Swapping side chains on a minibinder for a GntR regulator

Our target is a GntR family transcriptional regulator from Eubacteriales.

Target sequence: MGCNKMAKMTLKEQVYNQIFDDIAQGKYQANDILTESKLMEKYQVSKSPVREALIELCKDEVIHSLPRLGYQVVLITLKEVLDILEYRTDIEISGLRRGFAAMTDQDIEDLVNIAPKEGEESHAPNWDRNYVFHLRLYQINGNEYGYRELQKTIKQSSRYVSQYFQSAWKKGSAYTSTYHKDIVACLKARDLEGACRMLETDIVSIKDEIQRMHDF

Starting minibinder: SVPKTPLEELQQLTTVQLKKLKEAAEKEAKKDATPEDRREFEEAKRQYFESLRVWRERMAAAFAAQ

Computed backbone of the complex, before any changes:
């Protein structure tokens, strides 16, 4: 009776996701200070699940506890973004190489169906769709440990994208495009080296956009 | 050597003001806190949020000029 379709989230997990999504959507901006009482009021929840969610958000370095003040929304530095992009490039390229020989036509069709259509915005609210492509691609190599670590890393990416590009995305900036179609084209042609080049280009494309902001 | 980004520069400024805010908050929270300690806490808070507001306005203006 469809019992395998959903796991129930605990109240703590629901509050965690609400806070994280509000940060990723720019409703809470980097360096804002959040308080338990304000969050309890906003989400209409009691103190315990809010405190538990805040502890988990601190562990994930999404926020920092500031004794007597509340919780600072973490500002992700340019260096941290570049380090994350380097890590993603190393891991995702390696995963693609390892999984390529076993990649099936069904795997490629799944990636086609996930890839954003041309002209669709890559916005913080819809960032999960963009990253589902990268996770599905990595999944092919079968490394479950690497998948979970990549998933954590990619989830954090929605925060720095929101932080650096929120106003650009509101205006339909050029960064709304991805290279997912180019990756898939290479995979259909069984061109591993081409796919790796396009995957790297896709991952690091945000660096050029950040650099343009840097030059202001 | 290489100039820091405008965002990195604001981050450094914000970190300095955040440190001041944390220190003022500690003084204000003590049982022997004075009215001056409270005033210093409120001023440090104002400066911290003013720094954030100014930076956000400059970034929005610079982006809009593109």
């Amino acid at each position: 009776m469809g019992c395998n379709k959903m796991a129930k989230m605990t109240l703590k997990e629901q509050v965690y996701n609400q806070i994280f999504d509000d940060i990723a959507q720019g409703k809470y901006q980097a360096n804002d200070i959040l308080t338990e009482s304000k969050l309890m009021e906003k989400y209409q929840v009691s103190k315990s699940p809010v405190r538990e969610a805040l502890i988990e958000l601190c562990k994930d370095e999404v926020i920092h506890s500031l004794p007597r003040l509340g919780y600072q929304v973490v500002l992700i530095t340019l260096k941290e973004v570049l380090d994350i992009l380097e890590y993603r490039t190393d891991i995702e390229i390696s995963g693609l190489r390892r999984g390529f020989a076993a990649m099936t036509d069904q795997d490629i069709e799944d990636l086609v169906n996930i890839a954003p259509k041309e002209g669709e915005e890559s916005h913080a609210p819809n960032w999960d769709r963009n990253y589902v492509f990268h996770l599905r691609l990595y999944q092919i190599n079968g490394n479950e440990y690497g998948y979970r670590e990549l998933q954590k890393t990619i989830k954090q990416s929605s925060r720095y994208v929101s932080q650096y590009f929120q106003s650009a995305w509101k205006k339909g900036s050029a960064y709304t495009s991805t290279y997912h179609k180019d990756i898939v084209a290479c995979l259909k042609a069984r061109d591993l080296e081409g796919a790796c080049r396009m995957l790297e280009t896709d991952i690091v494309s945000i660096k050029d956009e950040i650099q343009r902001m840097h030059d202001f | 050597s290489v100039p820091k980004t405008p965002l990195e520069e604001l981050q450094q400024l914000t970190t300095v003001q955040l440190k001041k805010l944390k220190e003022a908050a500690e003084k204000e929270a003590k049982k022997d806190a004075t009215p001056e300690d409270r005033r210093e806490f409120e001023e440090a808070k104002r400066q911290y949020f003013e720094s954030l507001r100014v930076w956000r306005e400059r970034m929005a203006a610079a982006f809009a000029a593109q």

Every structure and binding outcome here is a computed prediction, with nothing measured.

1. We begin with the binder's methionine 59 to leucine, in helix 2. Put simply, this swap is predicted to make the binder stick more tightly. The starting design has no reliable placement on the target, whereas now Leu59 rests against the target's Ser167 and Trp169. With no earlier contacts to compare, the cause of the gain is uncertain. This mutant becomes the running best.

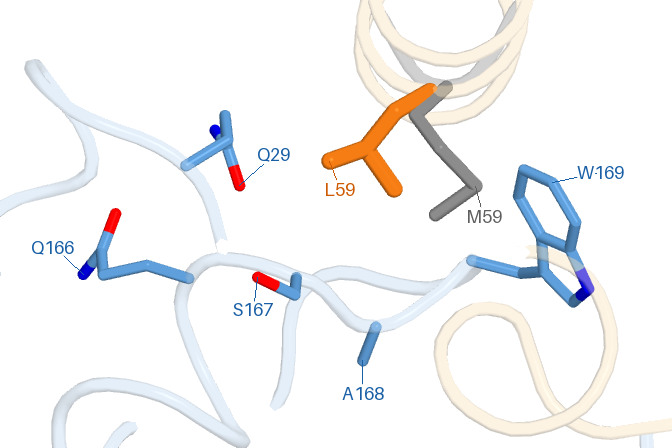
Methionine 59 to leucine, with the old side chain gray, the new one orange, and target residues including Ser167 and Trp169 blue. These views use one predicted model apiece and draw its polar contacts as dashes; the text goes by what most predictions agree on, which may be fewer bonds.

2. Swap the neighboring arginine 58 to methionine, and we get a far weaker predicted binder. Arg58 only grazes the target's Trp169, yet the mutant has no convincing docked position. So slight a contact doesn't explain so large a loss. We keep arginine.

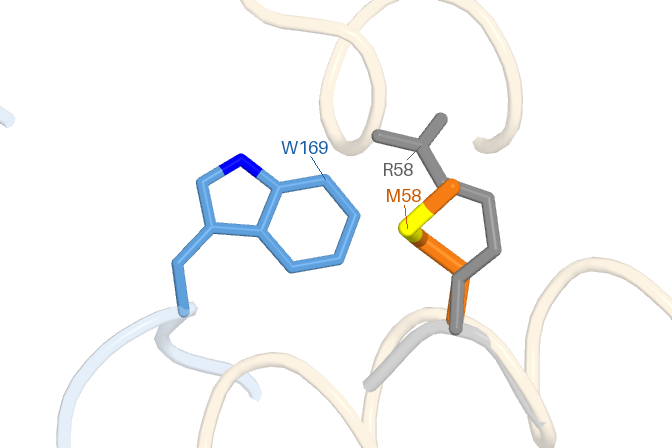
Arginine 58 to methionine, beside the target's Trp169.

3. Next is proline 6 to glycine, in a binder loop. Modeling suggests a large loss of affinity. Pro6 lies against the target's Ser167, Ala168 and Trp169, and with glycine the binder can't be placed reliably. Glycine removes the ring and loosens the backbone, and either change could be responsible. Proline stays.

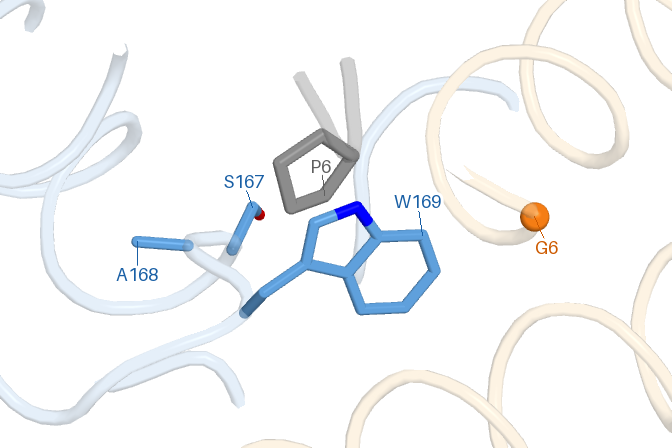
Proline 6 to glycine, with the target's Ser167, Ala168 and Trp169.

4. Changing alanine 29 to tryptophan, in the binder's helix 1, is expected to make it stick less tightly. Ala29 sits against the target's Arg68, while the mutant finds no clear fit. There may be room for a methyl group but not a bulky indole, so we keep alanine.

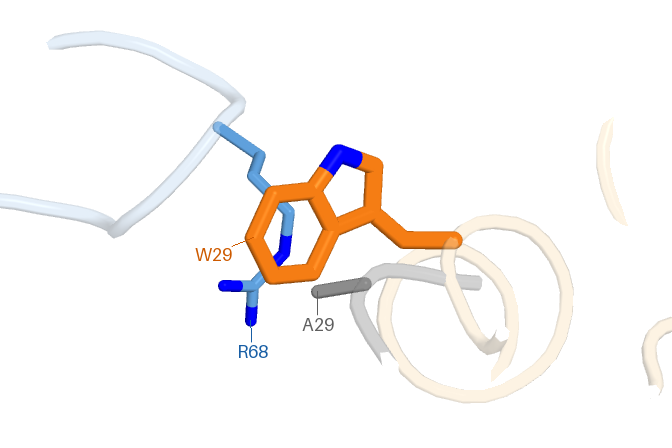
Alanine 29 to tryptophan, beside the target's Arg68.

5. Swap threonine 14 to asparagine, also in helix 1, and the binder ends up weaker in the prediction. Thr14 hydrogen bonds to the target's Asn31, and without it no dependable complex emerges. Asparagine can hydrogen bond too, but its different reach and shape probably suit this spot less well. Threonine stays.

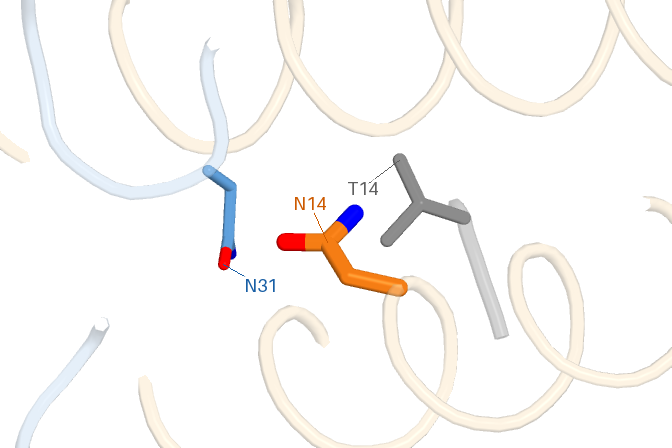
Threonine 14 to asparagine, next to the target's Asn31.

6. Now take glutamate 8 to glutamine, early in helix 1. Modeling suggests the binder loses affinity. Glu8 just brushes the target's His214, and the mutant's placement is uncertain. The two side chains are similar in size, so the negative charge may matter, though this contact hardly establishes that. We keep glutamate.

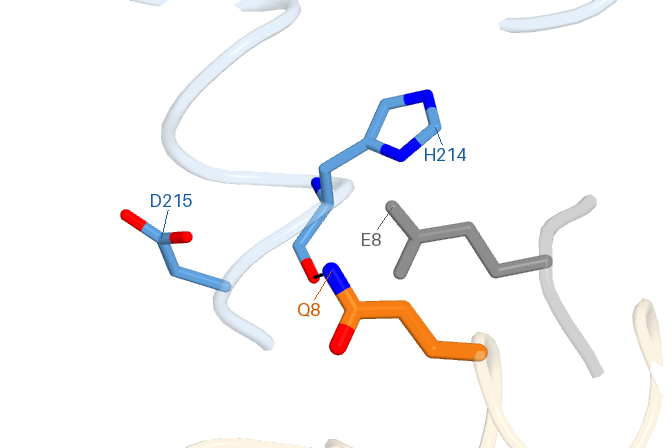
Glutamate 8 to glutamine, with the target's His214 and Asp215.

7. This mutant combines leucine 10 to tyrosine and leucine 21 to histidine, in helix 1, with leucine 52 to tyrosine, in helix 2. Put simply, the binder is predicted to stick far less tightly. These leucines touch the target's Ala30, Leu69 and Asn31, respectively, and their replacements leave no trustworthy arrangement. More polar, rigid rings may fit poorly, but we can't single out one swap. None is carried forward.

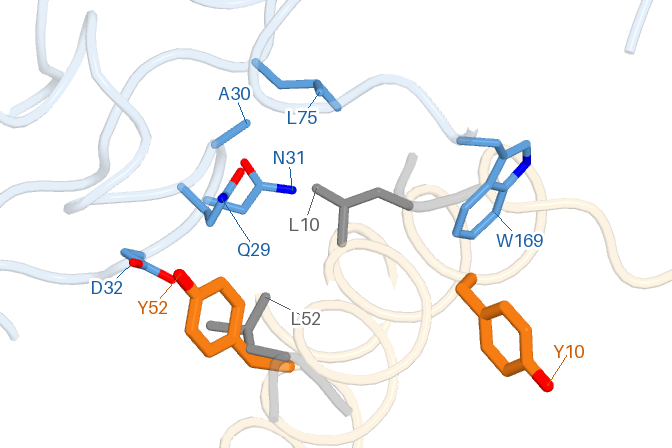
Leucine 52 to tyrosine and leucine 10 to tyrosine, with target residues including Ala30, Asn31 and Asp32.

8. Swap leucine 10 to alanine, on its own, and the computed binding ends up far weaker. The binder's Leu10 leans on the target's Ala30, while the shortened mutant has no well-defined seat. Alanine favors helices, so the likelier problem is lost nonpolar bulk, at the interface or within the binder. Leucine stays.

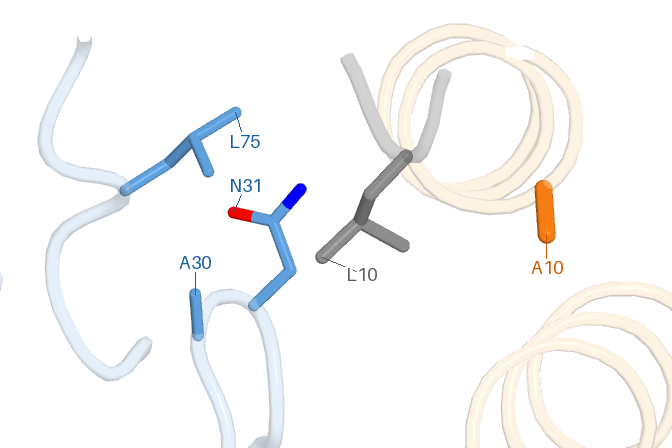
Leucine 10 to alanine, with the target's Ala30, Asn31 and Leu75.

9. With alanine 25 to glutamate, in helix 1, modeling suggests the binder's affinity falls sharply. Ala25 lightly touches the target's Arg68, so you might expect glutamate to form a salt bridge, but the mutant doesn't dock convincingly. Perhaps a longer, charged side chain can't be accommodated here. We keep alanine.

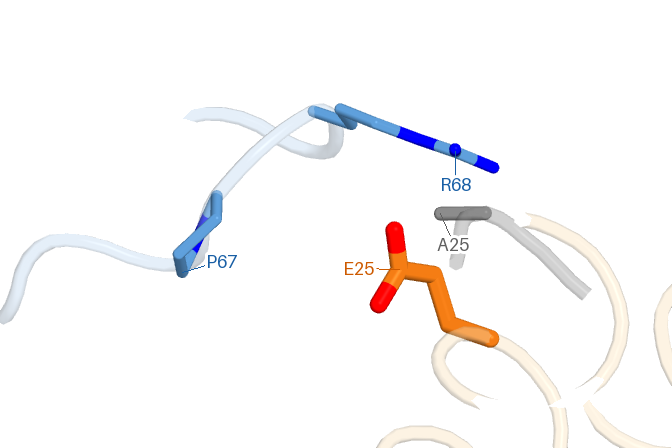
Alanine 25 to glutamate, near the target's Pro67 and Arg68.

10. Back in helix 2, we try leucine 59 to arginine. This swap is predicted to make the binder stick more tightly. Leu59 lay against the target's Ser167 and Trp169, whereas Arg59 only skims its Gln163, and the binder shifts. Binder Thr15 gains a hydrogen bond to target Asn31, and binder Leu18 meets target Asn31 and Ile33. Meanwhile, binder Pro6 leaves target Ala168, and binder Leu7 leaves target Tyr164 and Ser167. The benefit may come from this repositioning more than from arginine's own contact. This is our new running best.

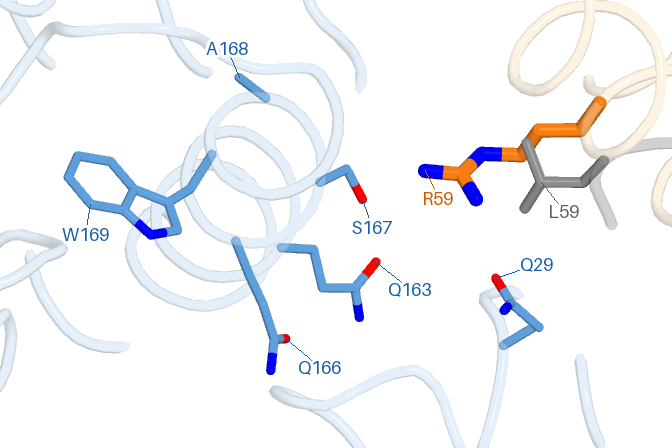
Leucine 59 to arginine, with target residues including Gln163, Ser167 and Trp169.

11. Swap leucine 52 to asparagine, and the binder ends up weaker in the model. Leu52 makes glancing contact with the target's Ala30, Asn31 and Asp32, while Asn52 hydrogen bonds to that aspartate. Binder Arg59 also gains packing and a hydrogen bond with target Gln29, but binder Thr14 loses its bond to target Asn31. The new polar contacts apparently don't repay what is lost, and the running best stands.

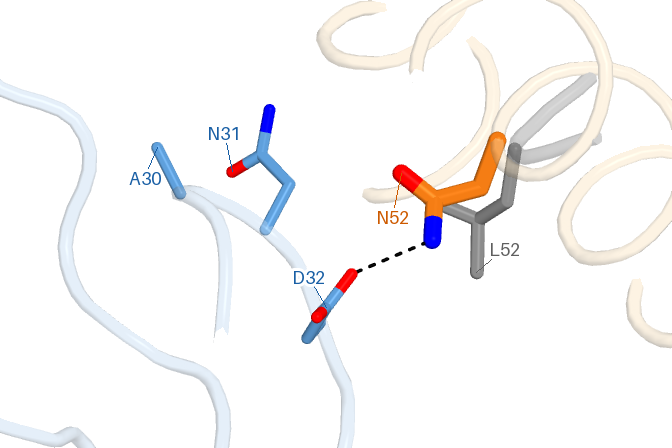
Leucine 52 to asparagine, with the target's Ala30, Asn31 and Asp32.

12. Now we combine leucine 52 to asparagine, arginine 59 to leucine and alanine 62 to tyrosine, all in helix 2. Modeling suggests a large gain in affinity. The binder shifts again, and Asn52 replaces leucine's glancing contacts with packing and a hydrogen bond to target Asn31. Where Arg59 skimmed target Gln163, Leu59 nestles against target Tyr164 and Met213. Ala62 had no consistent partner, but Tyr62 hydrogen bonds to the target's Glu209 and lies against its Glu209, Arg212, Met213 and Phe216, a mixed surface that plausibly suits a ring with a polar tip. Elsewhere, binder Thr5 bonds to the backbone of target His214, binder Pro6 meets target Phe216, and binder Tyr48 meets target Asn31, while the recently gained contacts of binder Thr15 and Leu18 disappear. We can't divide the credit, and all three swaps enter the running best.

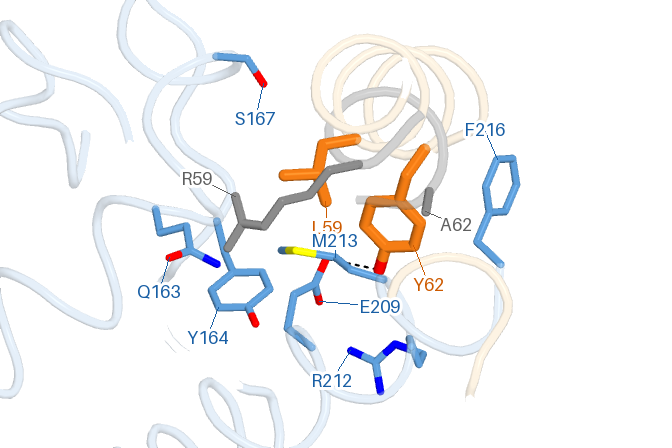
Alanine 62 to tyrosine and arginine 59 to leucine, with target residues including Tyr164, Glu209, Met213 and Phe216.

13. Next comes arginine 56 to lysine, in helix 2. Put simply, the binder is expected to stick less tightly. Lysine preserves the salt bridge to the target's Asp32 and the hydrogen bond to its Ala30 backbone, but loses the packing against its Gln29. Binder Pro6 also leaves target Phe216. Charge alone seems insufficient, and arginine's broad, flat tip may supply useful surface. Arginine stays.

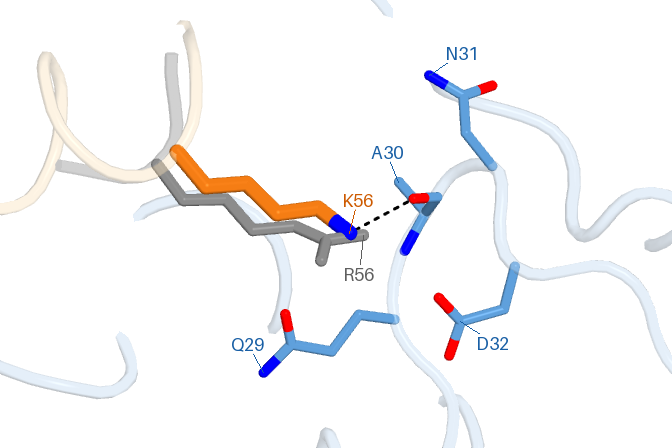
Arginine 56 to lysine, with the target's Gln29, Ala30, Asn31 and Asp32.

14. Swap glutamine 11 to methionine, in helix 1, and we get a stronger predicted binder. Gln11 touched the target's Leu75, whereas Met11 settles against its Tyr164, where a flexible nonpolar chain probably suits the aromatic ring. Binder Leu18 picks up target Gln72, although binder Thr5 and Pro6 let go of target His214 and Phe216, respectively. Methionine joins the running best.

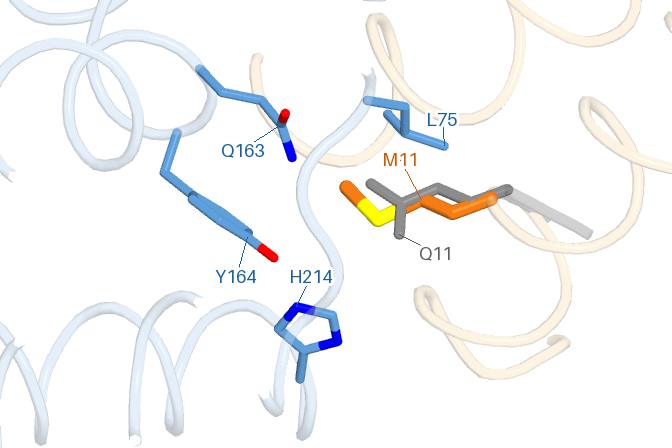
Glutamine 11 to methionine, with the target's Leu75, Gln163, Tyr164 and His214.

15. With tyrosine 62 to lysine, modeling suggests the binder loses a great deal of affinity. Tyrosine's hydrogen bond and its packing against the target's Glu209, Arg212, Met213 and Phe216 vanish, and lysine finds no lasting partner. As the binder shifts, its Met11 gains target Leu75, but its Leu7 leaves target His214, and its Thr14 and Arg58 lose hydrogen bonds to target Asn31 and the Phe216 backbone. The ring appears to anchor the wider interface, so we keep it.

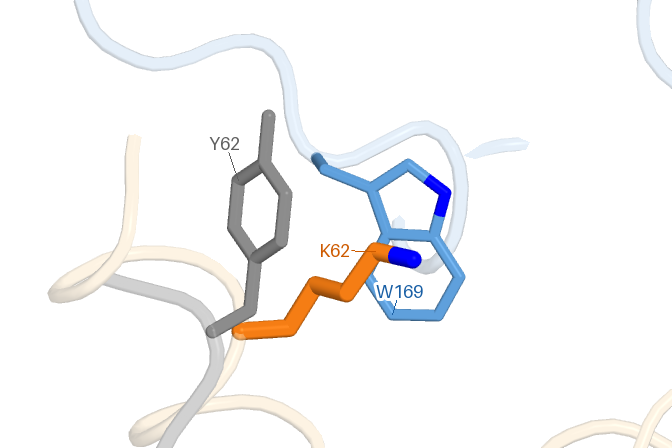
Tyrosine 62 to lysine, with the target's Trp169.

The best design overall is mutant 14, predicted to bind far better than the start. It carries glutamine 11 to methionine, leucine 52 to asparagine, methionine 59 to leucine and alanine 62 to tyrosine.

Its sequence is: SVPKTPLEELMQLTTVQLKKLKEAAEKEAKKDATPEDRREFEEAKRQYFESNRVWRERLAAYFAAQ

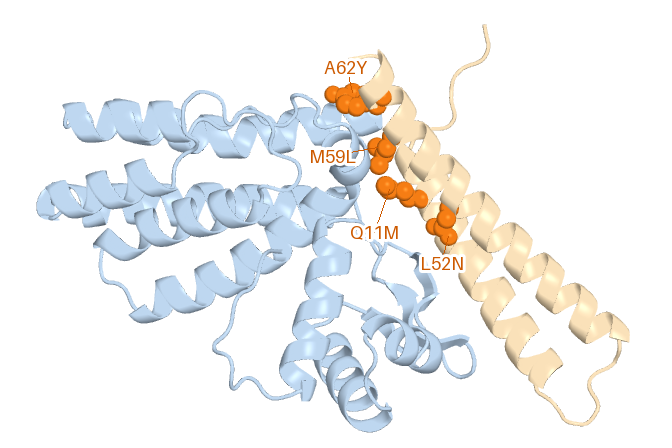
The whole final complex, with the target pale blue, the binder pale orange, and side chains that differ from the start as orange spheres.

So what does this target want? Around its Tyr164, Met213 and Phe216, the predictions favor nonpolar and aromatic side chains: the binder's Met11, Leu59 and Tyr62, with the tyrosine also bonding to target Glu209. Along the target's Gln29 to Asp32, they favor particular polar partners, the binder's Thr14 and Arg56. The binder's Tyr48, Trp55 and Phe63 also line the modeled interface, though no mutant tests them. Binder positions 52 and 59 depend on context: asparagine alone fares worse at 52, and arginine beats leucine at 59 in an earlier design.

The predictions also favor keeping the binder's Pro6, Glu8, Leu10 and Arg58, along with small side chains at 25 and 29, facing the target's Arg68 and Leu69. They argue against crowding those alanine sites, trimming Leu10, or using lysine in place of Arg56 or Tyr62.